Nanobody substitutions at the surface of an Actinoallomurus globin

The binder covers a mostly helical surface on a globin domain-containing protein from Actinoallomurus, where arginines and glutamines lie among aromatic and aliphatic side chains. All structures and outcomes described here are computed rather than measured, and real binding may differ.

Target sequence: MDAQRLKDNFAQVADHGMEVADYFYADLFQGNPGYRSLFPASMARQQKVLLEALAQIVAWVDNTEELVPYLQQLGRRHQGFGITAEHYAEVGGSLIATLRYFSGDSWSPELEKDWAAAYGVVSEVMLTAGSEG

Starting nanobody (VHH) sequence: QVQLVESGGGLVQAGGSLRLSCAASGATSSLVLVTWFRQAPGKEREFVAAVNLRGGITTYLPSVKGRFTISRDNAKNTVYLQMSSLKPEDTAVYYCGGDSPSGGIGRPEPEYWGQGTQVTVSS

Predicted structure:
């Protein structure tokens, strides 16, 4: 996994602003209509929270001393909301689809593999922390 | 707007027990998750336990699992943290946090905070 490649790609994608979160939730809810009930009628706050969380995780993707405790706290809170391994898998699929869409010609099999690997580690840390409590 | 007020803290000997209360008021129908955090001097605030007010799912910090029990009384809009087998390392200010359905997803900290209640465990 190439941390700098992930950071560079996320910076490019993030230049699209709130459109990124719009696309992500549209893809997630199209594939999982039942997930809509986990969120309030207005999505503006949740979209901002998503982008902030992604930015923080990417900023620390090569800093496990900061990243792991952050993810463990997220995972414990997600468990309280009833978030399961299946939820993490579907979110991962929609996240990668979103990154691919906004990356355009800069998307590659190597970049997809790096994002999938990073998400696998992130979701495993969060899921493990939630399941232990 | 939701208001959260903690109570039940105090001084207790190691091995002892305390029950903390988190009383919610205001727009309490919007709350779905109540979380206890604690902060020891010189340390960052840490998750202790959470309860989902709709489904009853509970989650615990591993170091307190089996010693602490989070529970709720929805009729009184109150969440409890029963602490037993207390250790000096449990000494901290304990905070109650609350979240609406999506307020906490993606964030490590809750939307609403109480003022905290001190728990001191002496050896």
């Amino acid at each position: 996994m190439d941390a700098q490649r992930l950071k560079d790609n996320f910076a490019q994608v993030a230049d699209h602003g709130m459109e990124v979160a719009d696309y992500f939730y549209a893809d997630l809810f199209q594939g999982n209509p039942g997930y809509r009930s986990l969120f309030p009628a207005s999505m503006a706050r949740q979209q901002k929270v998503l982008l902030e969380a992604l930015a923080q995780i990417v900023a620390w993707v090569d800093n496990t001393e900061e990243l792991v405790p952050y993810l463990q706290q997220l995972g414990r809170r997600h468990q309280g909301f009833g978030i399961t391994a299946e939820h993490y898998a579907e979110v991962g699929g929609s996240l990668i689809a979103t990154l691919r869409y906004f990356s355009g010609d800069s998307w590659s099999p190597e970049l997809e593999k790096d994002w999938a690997a990073a998400y696998g580690v992130v979701s495993e840390v969060m899921l493990t922390a939630g399941s232990e409590g | 707007q939701v208001q959260l007020v903690e109570s039940g803290g105090g001084l207790v000997q190691a091995g002892g027990s305390l029950r903390l209360s988190c009383a919610a008021s205001g727009a309490t129908s919007s709350l779905v998750l109540v979380t206890w955090f604690r902060q020891a001097p010189g340390k960052e605030r840490e998750f202790v336990a959470a309860v989902n007010l709709r489904g009853g799912i509970t989650t615990y910090l591993p170091s307190v699992k089996g010693r602490f029990t989070i529970s709720r009384d929805n009729a009184k809009n109150t969440v409890y943290l029963q602490m037993s087998s207390l250790k000096p390392e449990d000494t901290a200010v304990y905070y109650c946090g609350g979240d609406s359905p999506s307020g906490g997803i993606g964030r490590p900290e809750p939307e609403y905070w109480g003022q905290g209640t001190q728990v001191t465990v002496s050896s």

Residues are numbered sequentially along each chain, without an antibody numbering scheme. Target residues are identified as such, and all others belong to the binder.

At the start, CDR3 runs along target F39, P40, R45, Q46, V49 and the helix spanning Y70 to F81, with many of its hydrogen bonds made by its backbone. CDR1 rests on target G80 and F81, while CDR2 and the framework reach target R76, Q79, G80 and the C-terminus. Each mutant is built on and compared with the template, meaning the best design so far.

Mutant 1. Shown here is the binder carrying V to Y at position 32 and S to R at position 102, which is predicted to outperform the template in binding. In CDR1, Y32 lies against target F81, as the valine does. In CDR3, S102 meets only target P40, whereas R102 extends along target S37, L38, F39 and P40 and hydrogen-bonds to the S37 backbone. Arginine suits such a stretch because it combines a long aliphatic stem with a polar tip. The wider coverage may explain the gain, although the tyrosine could also contribute. Both substitutions enter the template.

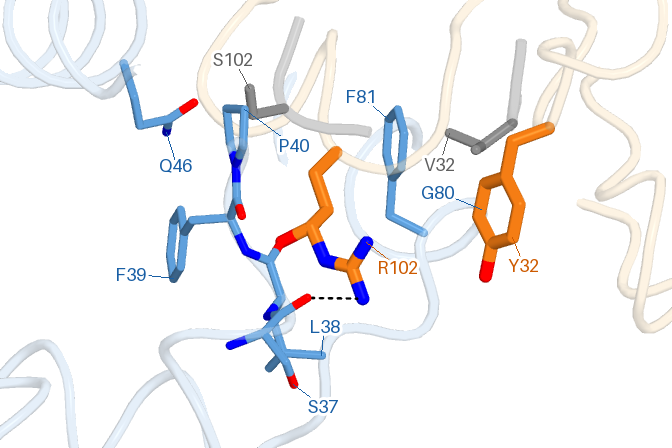
Substitutions S to R at position 102 and V to Y at position 32 near target S37 to P40 and F81, with old side chains gray, new ones orange and target residues blue. Only one of the repeated predictions is pictured each time, with dashes for its possible hydrogen bonds; only those that persist from model to model count as bonds in the text.

Mutant 2. In the computational screen, G to Y at position 103 is predicted to weaken binding. The template's CDR3 glycine only grazes target F81, and with tyrosine the binder cannot be placed reliably, so no new contacts can be described. A bulky ring may crowd the loop or disturb its shape. The template is unchanged.

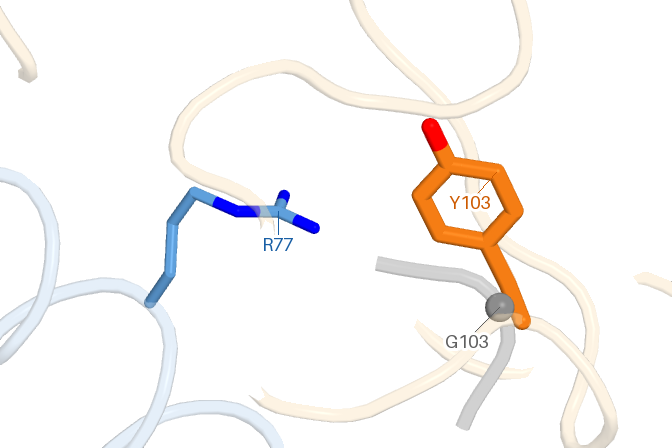
Substitution G to Y at position 103, with target R77.

Mutant 3. Consider P to L at position 101 with R to S at position 107, a CDR3 pair that tends to improve predicted binding. P101 has no stable contact, and L101 only brushes target L38. R107 places a positive charge beside target R45. Serine removes that charge while keeping the packing on target V49 and the backbone hydrogen bond to target R77. Relief of repulsion is a plausible cause, though replacing the proline may also help the loop settle. Both substitutions are carried forward.

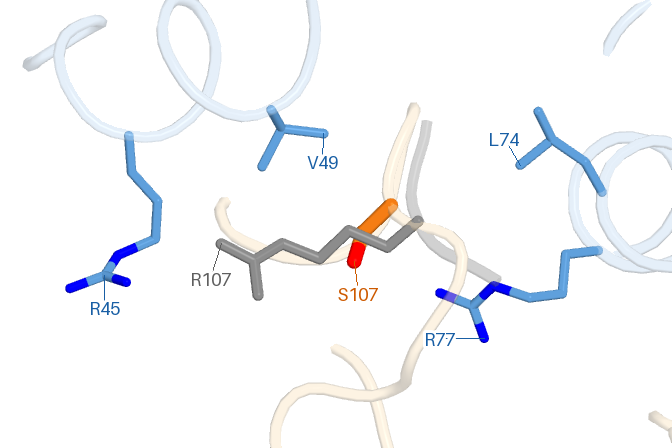
Substitution R to S at position 107, with target R45, V49, L74 and R77.

Mutant 4. Taken together, G to R at position 104 and E to G at position 109 appear to disfavor binding strongly in the model. In the template, both CDR3 residues hydrogen-bond to target R77 through their backbones, whereas the mutant has no dependable bound structure. The pair adds a positive charge and removes a negative one beside an arginine, and also changes where the loop can flex. Either effect could be responsible, and neither substitution is kept.

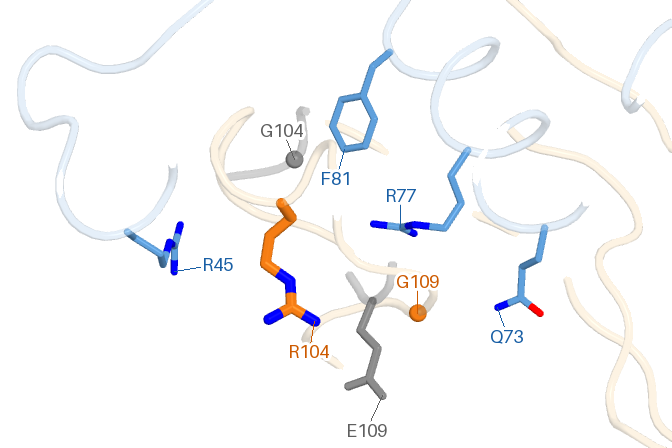
Substitutions G to R at position 104 and E to G at position 109, with target R45, Q73, R77 and F81.

Mutant 5. The net effect of Y to F at position 32, T to L at position 59 and R to N at position 102 is to reduce predicted binding. F32 still lies against target F81, and N102 meets target P40, as R102 does in this template. The clearer change is in CDR2, where T59 contacts target R76, Q79 and G133 but L59 retains only Q79. Framework F47 also loses target Q73 and R77, although P62 gains contact with the target's C-terminus. A small polar residue may fit position 59 better, but the substitutions are not tested separately. The template stands.

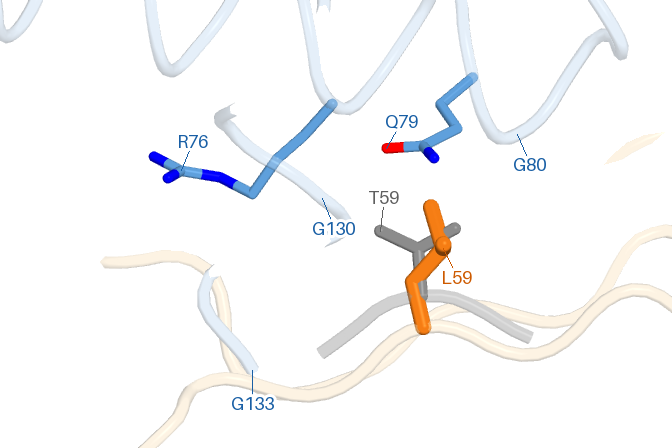
Substitution T to L at position 59, with target R76, Q79, G80, G130 and G133.

Mutant 6. The binder carrying S to E at position 100 and G to A at position 103 is expected to roughly match the template in binding. S100 barely reaches target F81, and E100 has no consistent partner. G103 skims target Q46, while A103 makes a backbone hydrogen bond to target R45. Set beside mutant 2, this suggests that position 103 accepts a methyl group more readily than a ring. Neither substitution is adopted.

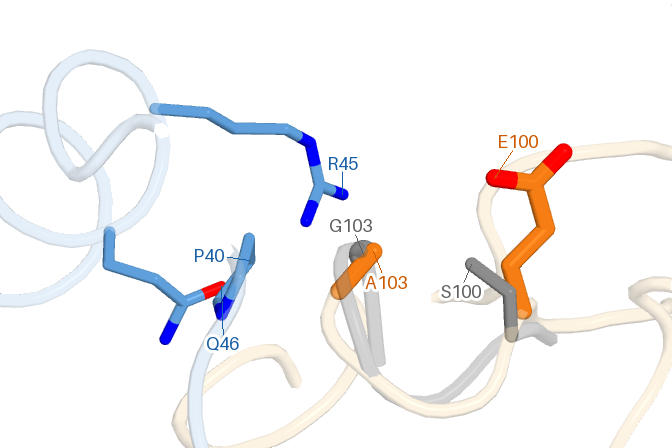
Substitutions G to A at position 103 and S to E at position 100, with target P40, R45 and Q46.

Mutant 7. In the screen, G to D at position 106 is predicted to strengthen binding. This CDR3 glycine makes only glancing contact with target V49, L74 and H78. Aspartate hydrogen-bonds to target Q46 and H78 and packs against target V49 and L50. Nearby, I105 gains a backbone hydrogen bond to target H78 and L101 reaches target F81, while F47 loses target Q73 and R77. The gain belongs to this single substitution, probably because a short carboxylate fills the space and satisfies the polar groups lining it. D106 joins the template.

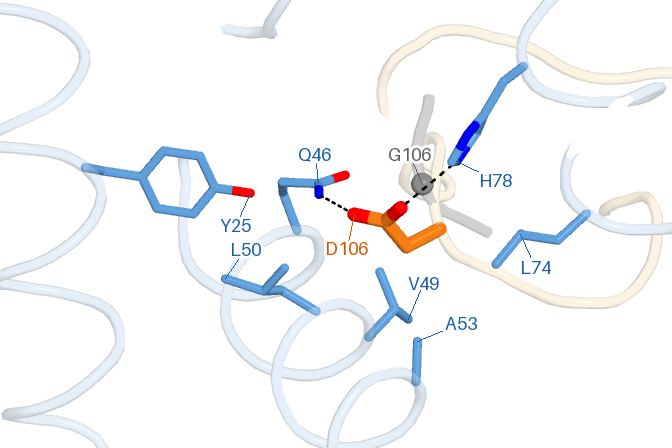
Substitution G to D at position 106, with target Y25, Q46, V49, L50, A53, L74 and H78.

Mutant 8. Consider G to E at position 55, which tends to worsen predicted binding. The CDR2 glycine has no lasting contact, and the glutamate just brushes target G82. L101 gains packing on target F39 and P40, so the contacts do not explain the loss. The template is retained.

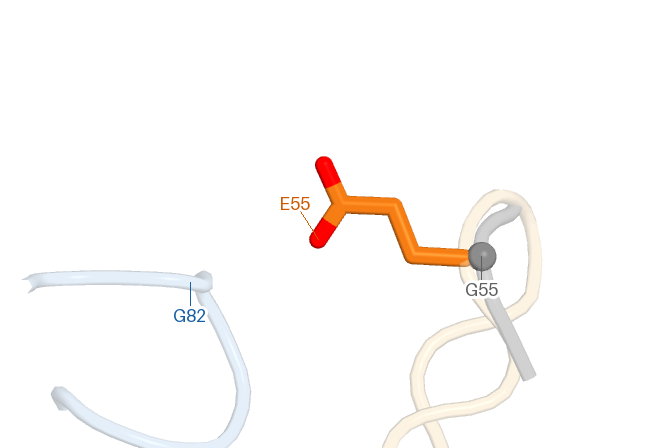
Substitution G to E at position 55, with target G82.

Mutant 9. As a pair, D to E at position 99 and R to Y at position 102 appear to strongly disfavor modelled binding. At the base of CDR3, D99 forms a salt bridge with target R77 and packs on target F81. E99 keeps both interactions and also pairs with target R45. R102 only grazes target P40 and R45 in this template, whereas Y102 lies against target L38, F39, F81 and I83 and hydrogen-bonds to the L38 and F81 backbones. L101 loses target F81, but the interface otherwise looks richer, and the contacts do not account for so large a drop. Both substitutions are discarded.

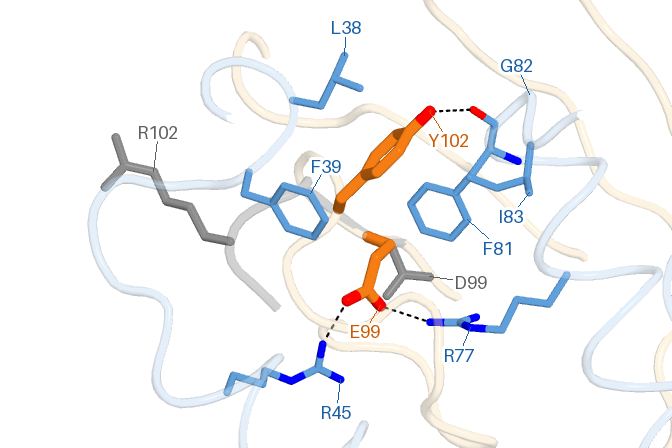
Substitutions R to Y at position 102 and D to E at position 99, with the old binder laid onto the new pose, near target L38, F39, R45, R77 and F81 to I83.

Mutant 10. What L to A at position 101 and E to R at position 109 do is sharply reduce predicted binding. L101 packs on target F81, while the shorter alanine only skims target P40. E109 makes a backbone hydrogen bond to target R77, whereas R109 loses it and sits loosely by target R45 and R77. Lost hydrophobic packing and charge repulsion may both contribute. As in mutant 4, replacing E109 accompanies a large loss, but again alongside another substitution. The template is unchanged.

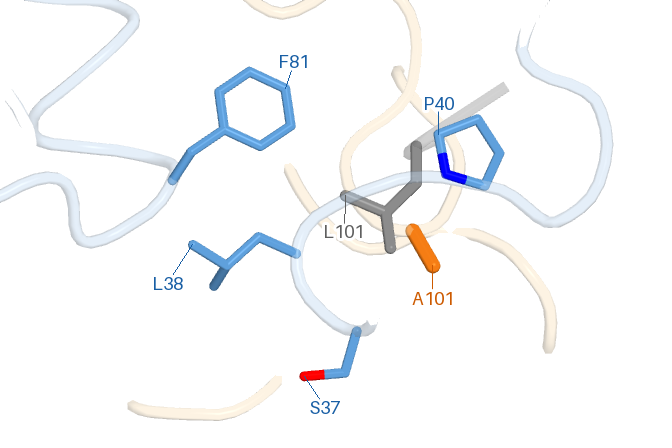
Substitution L to A at position 101, with target S37, L38, P40 and F81.

Mutant 11. The binder carrying T to W at position 58, I to W at position 105 and D to A at position 106 is predicted to fall far short of the template in binding. Position 58, in CDR2, has no regular contact with either side chain. W105 keeps the isoleucine's packing on target F39, F81 and I83 and adds target L38, but lacks its backbone hydrogen bonds to target Q46 and H78. A106 gives up the aspartate's bonds to those same residues and only grazes target Q46 and V49. The extra hydrophobic bulk seems not to compensate for this lost polar network. None of the substitutions is kept.

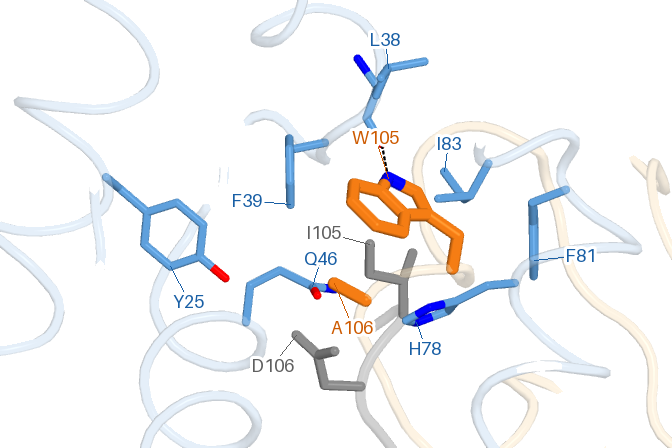
Substitutions I to W at position 105 and D to A at position 106, with target Y25, L38, F39, Q46, H78, F81 and I83.

Mutant 12. In the screen, D to L at position 106, S to R at position 107 and P to I at position 108 are predicted to weaken binding greatly. L106 packs on target L50 and has a backbone hydrogen bond to target H78, but its side chain cannot replace the aspartate's polar bonds. R107 restores the positive charge beside target R45. I108 exchanges the proline's backbone bond to target Q73 for one to target R77, and packs on target Y70, Q73 and L74. Mutants 3 and 7 suggest that positions 106 and 107 are the likelier sources of the loss. The template stands.

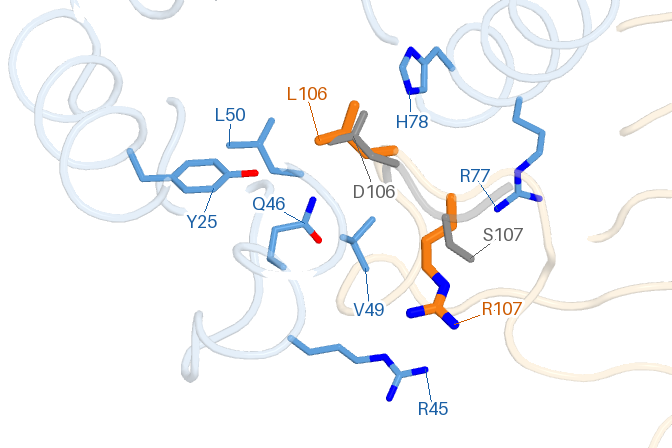
Substitutions D to L at position 106 and S to R at position 107, with target Y25, R45, Q46, V49, L50, R77 and H78.

Mutant 13. Consider G to E at position 55, S to T at position 100 and P to L at position 108, which together tend to improve predicted binding. E55 again just brushes target G82, and T100 lacks even the serine's faint contact with target F81. L108 trades the proline's backbone bond to target Q73 for packing on target Y70, Q73 and L74, a largely hydrophobic helix face suited to leucine. Because E55 alone is unfavorable in mutant 8, L108 is the likeliest contributor. This remains an inference, particularly as I108 packs similarly in the unfavorable mutant 12. All three substitutions enter the template.

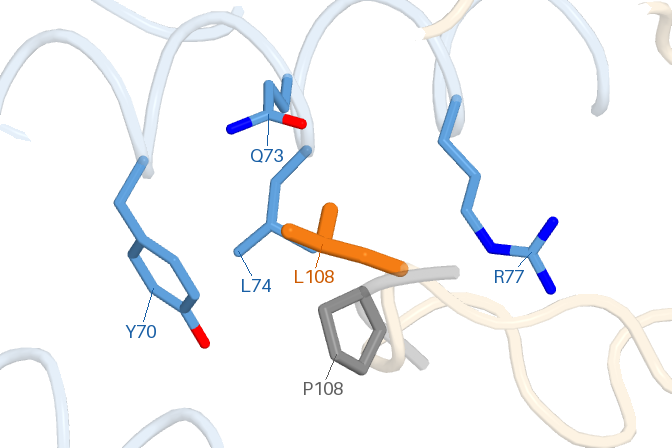
Substitution P to L at position 108, with target Y70, Q73, L74 and R77.

Mutant 14. Taken together, S to L at position 29 and S to D at position 30 appear to be about binding-neutral in the model. Neither CDR1 position engages the target consistently before or after, which probably explains why such different side chains are tolerated. The serines are retained.

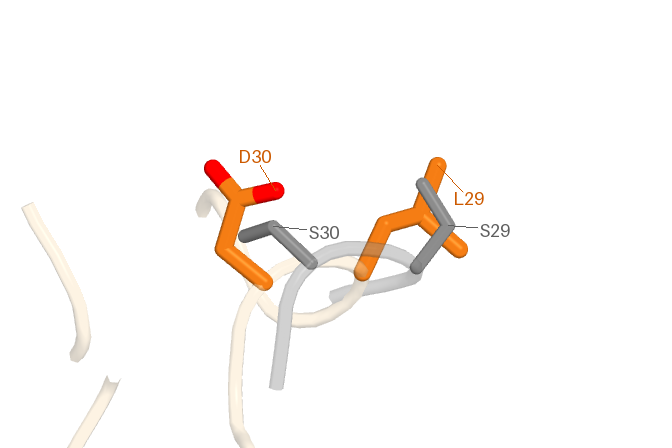
Substitutions S to L at position 29 and S to D at position 30, with no target residue close enough to be drawn.

Mutant 15. What E to L at position 111 does is reduce predicted binding. This CDR3 glutamate forms a salt bridge with target R45 in the starting design and only grazes it in the template, while leucine has no stable contact. Since electrostatic attraction persists beyond direct contact, the lost negative charge may explain the result. E111 stays.

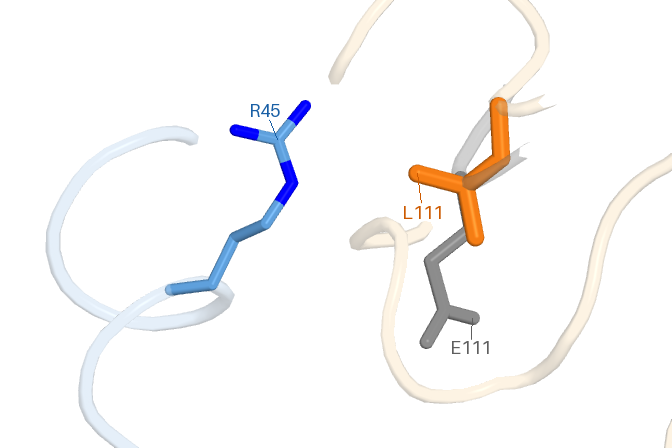
Substitution E to L at position 111, with target R45.

The best design overall is mutant 13, which is predicted to bind far better than the starting nanobody and has a confidently modelled interface. It differs from the start by Y32, E55, T100, L101, R102, D106, S107 and L108.

Final sequence: QVQLVESGGGLVQAGGSLRLSCAASGATSSLYLVTWFRQAPGKEREFVAAVNLREGITTYLPSVKGRFTISRDNAKNTVYLQMSSLKPEDTAVYYCGGDTLRGGIDSLEPEYWGQGTQVTVSS

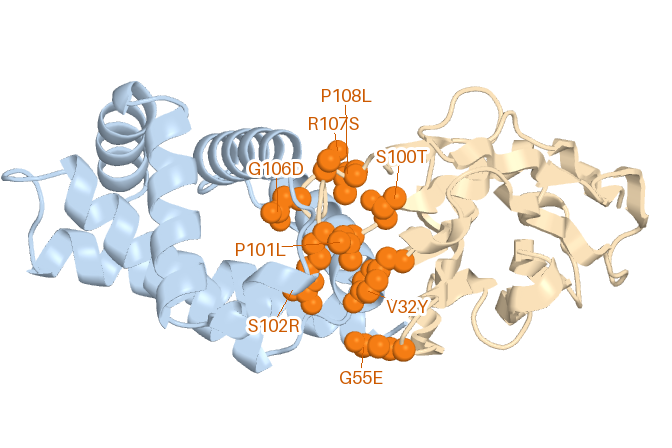
The whole final complex, with the target pale blue, the binder pale orange and the side chains that differ from the start as orange spheres.

For this target, the predictions favor a CDR3 whose backbone hydrogen-bonds to target R45, Q46, R77 and H78. The clearest side-chain preference is for aspartate at position 106, facing target Q46 and H78. Around the target arginines, the favored arrangement keeps acidic D99, E109 and E111, a small neutral residue at position 107, and little or no side chain at positions 103 and 104. Hydrophobic packing flanks this polar center, with Y32, L33 and I105 on target F81, L101 and the stem of R102 on target L38 and F39, and L108 on target Y70 and L74. Outside CDR3, F47, N52, T59, Y60 and K65 hold the edge formed by target R76, Q79, G80 and the C-terminus.

The predictions disfavor a bulky ring at position 103 and loss of the acid at position 111. Less certainly, because the evidence comes from combined substitutions, they argue against positive charge near target R45 and R77, nonpolar replacements for D106, and large aromatics at positions 102 and 105, even where these add contacts.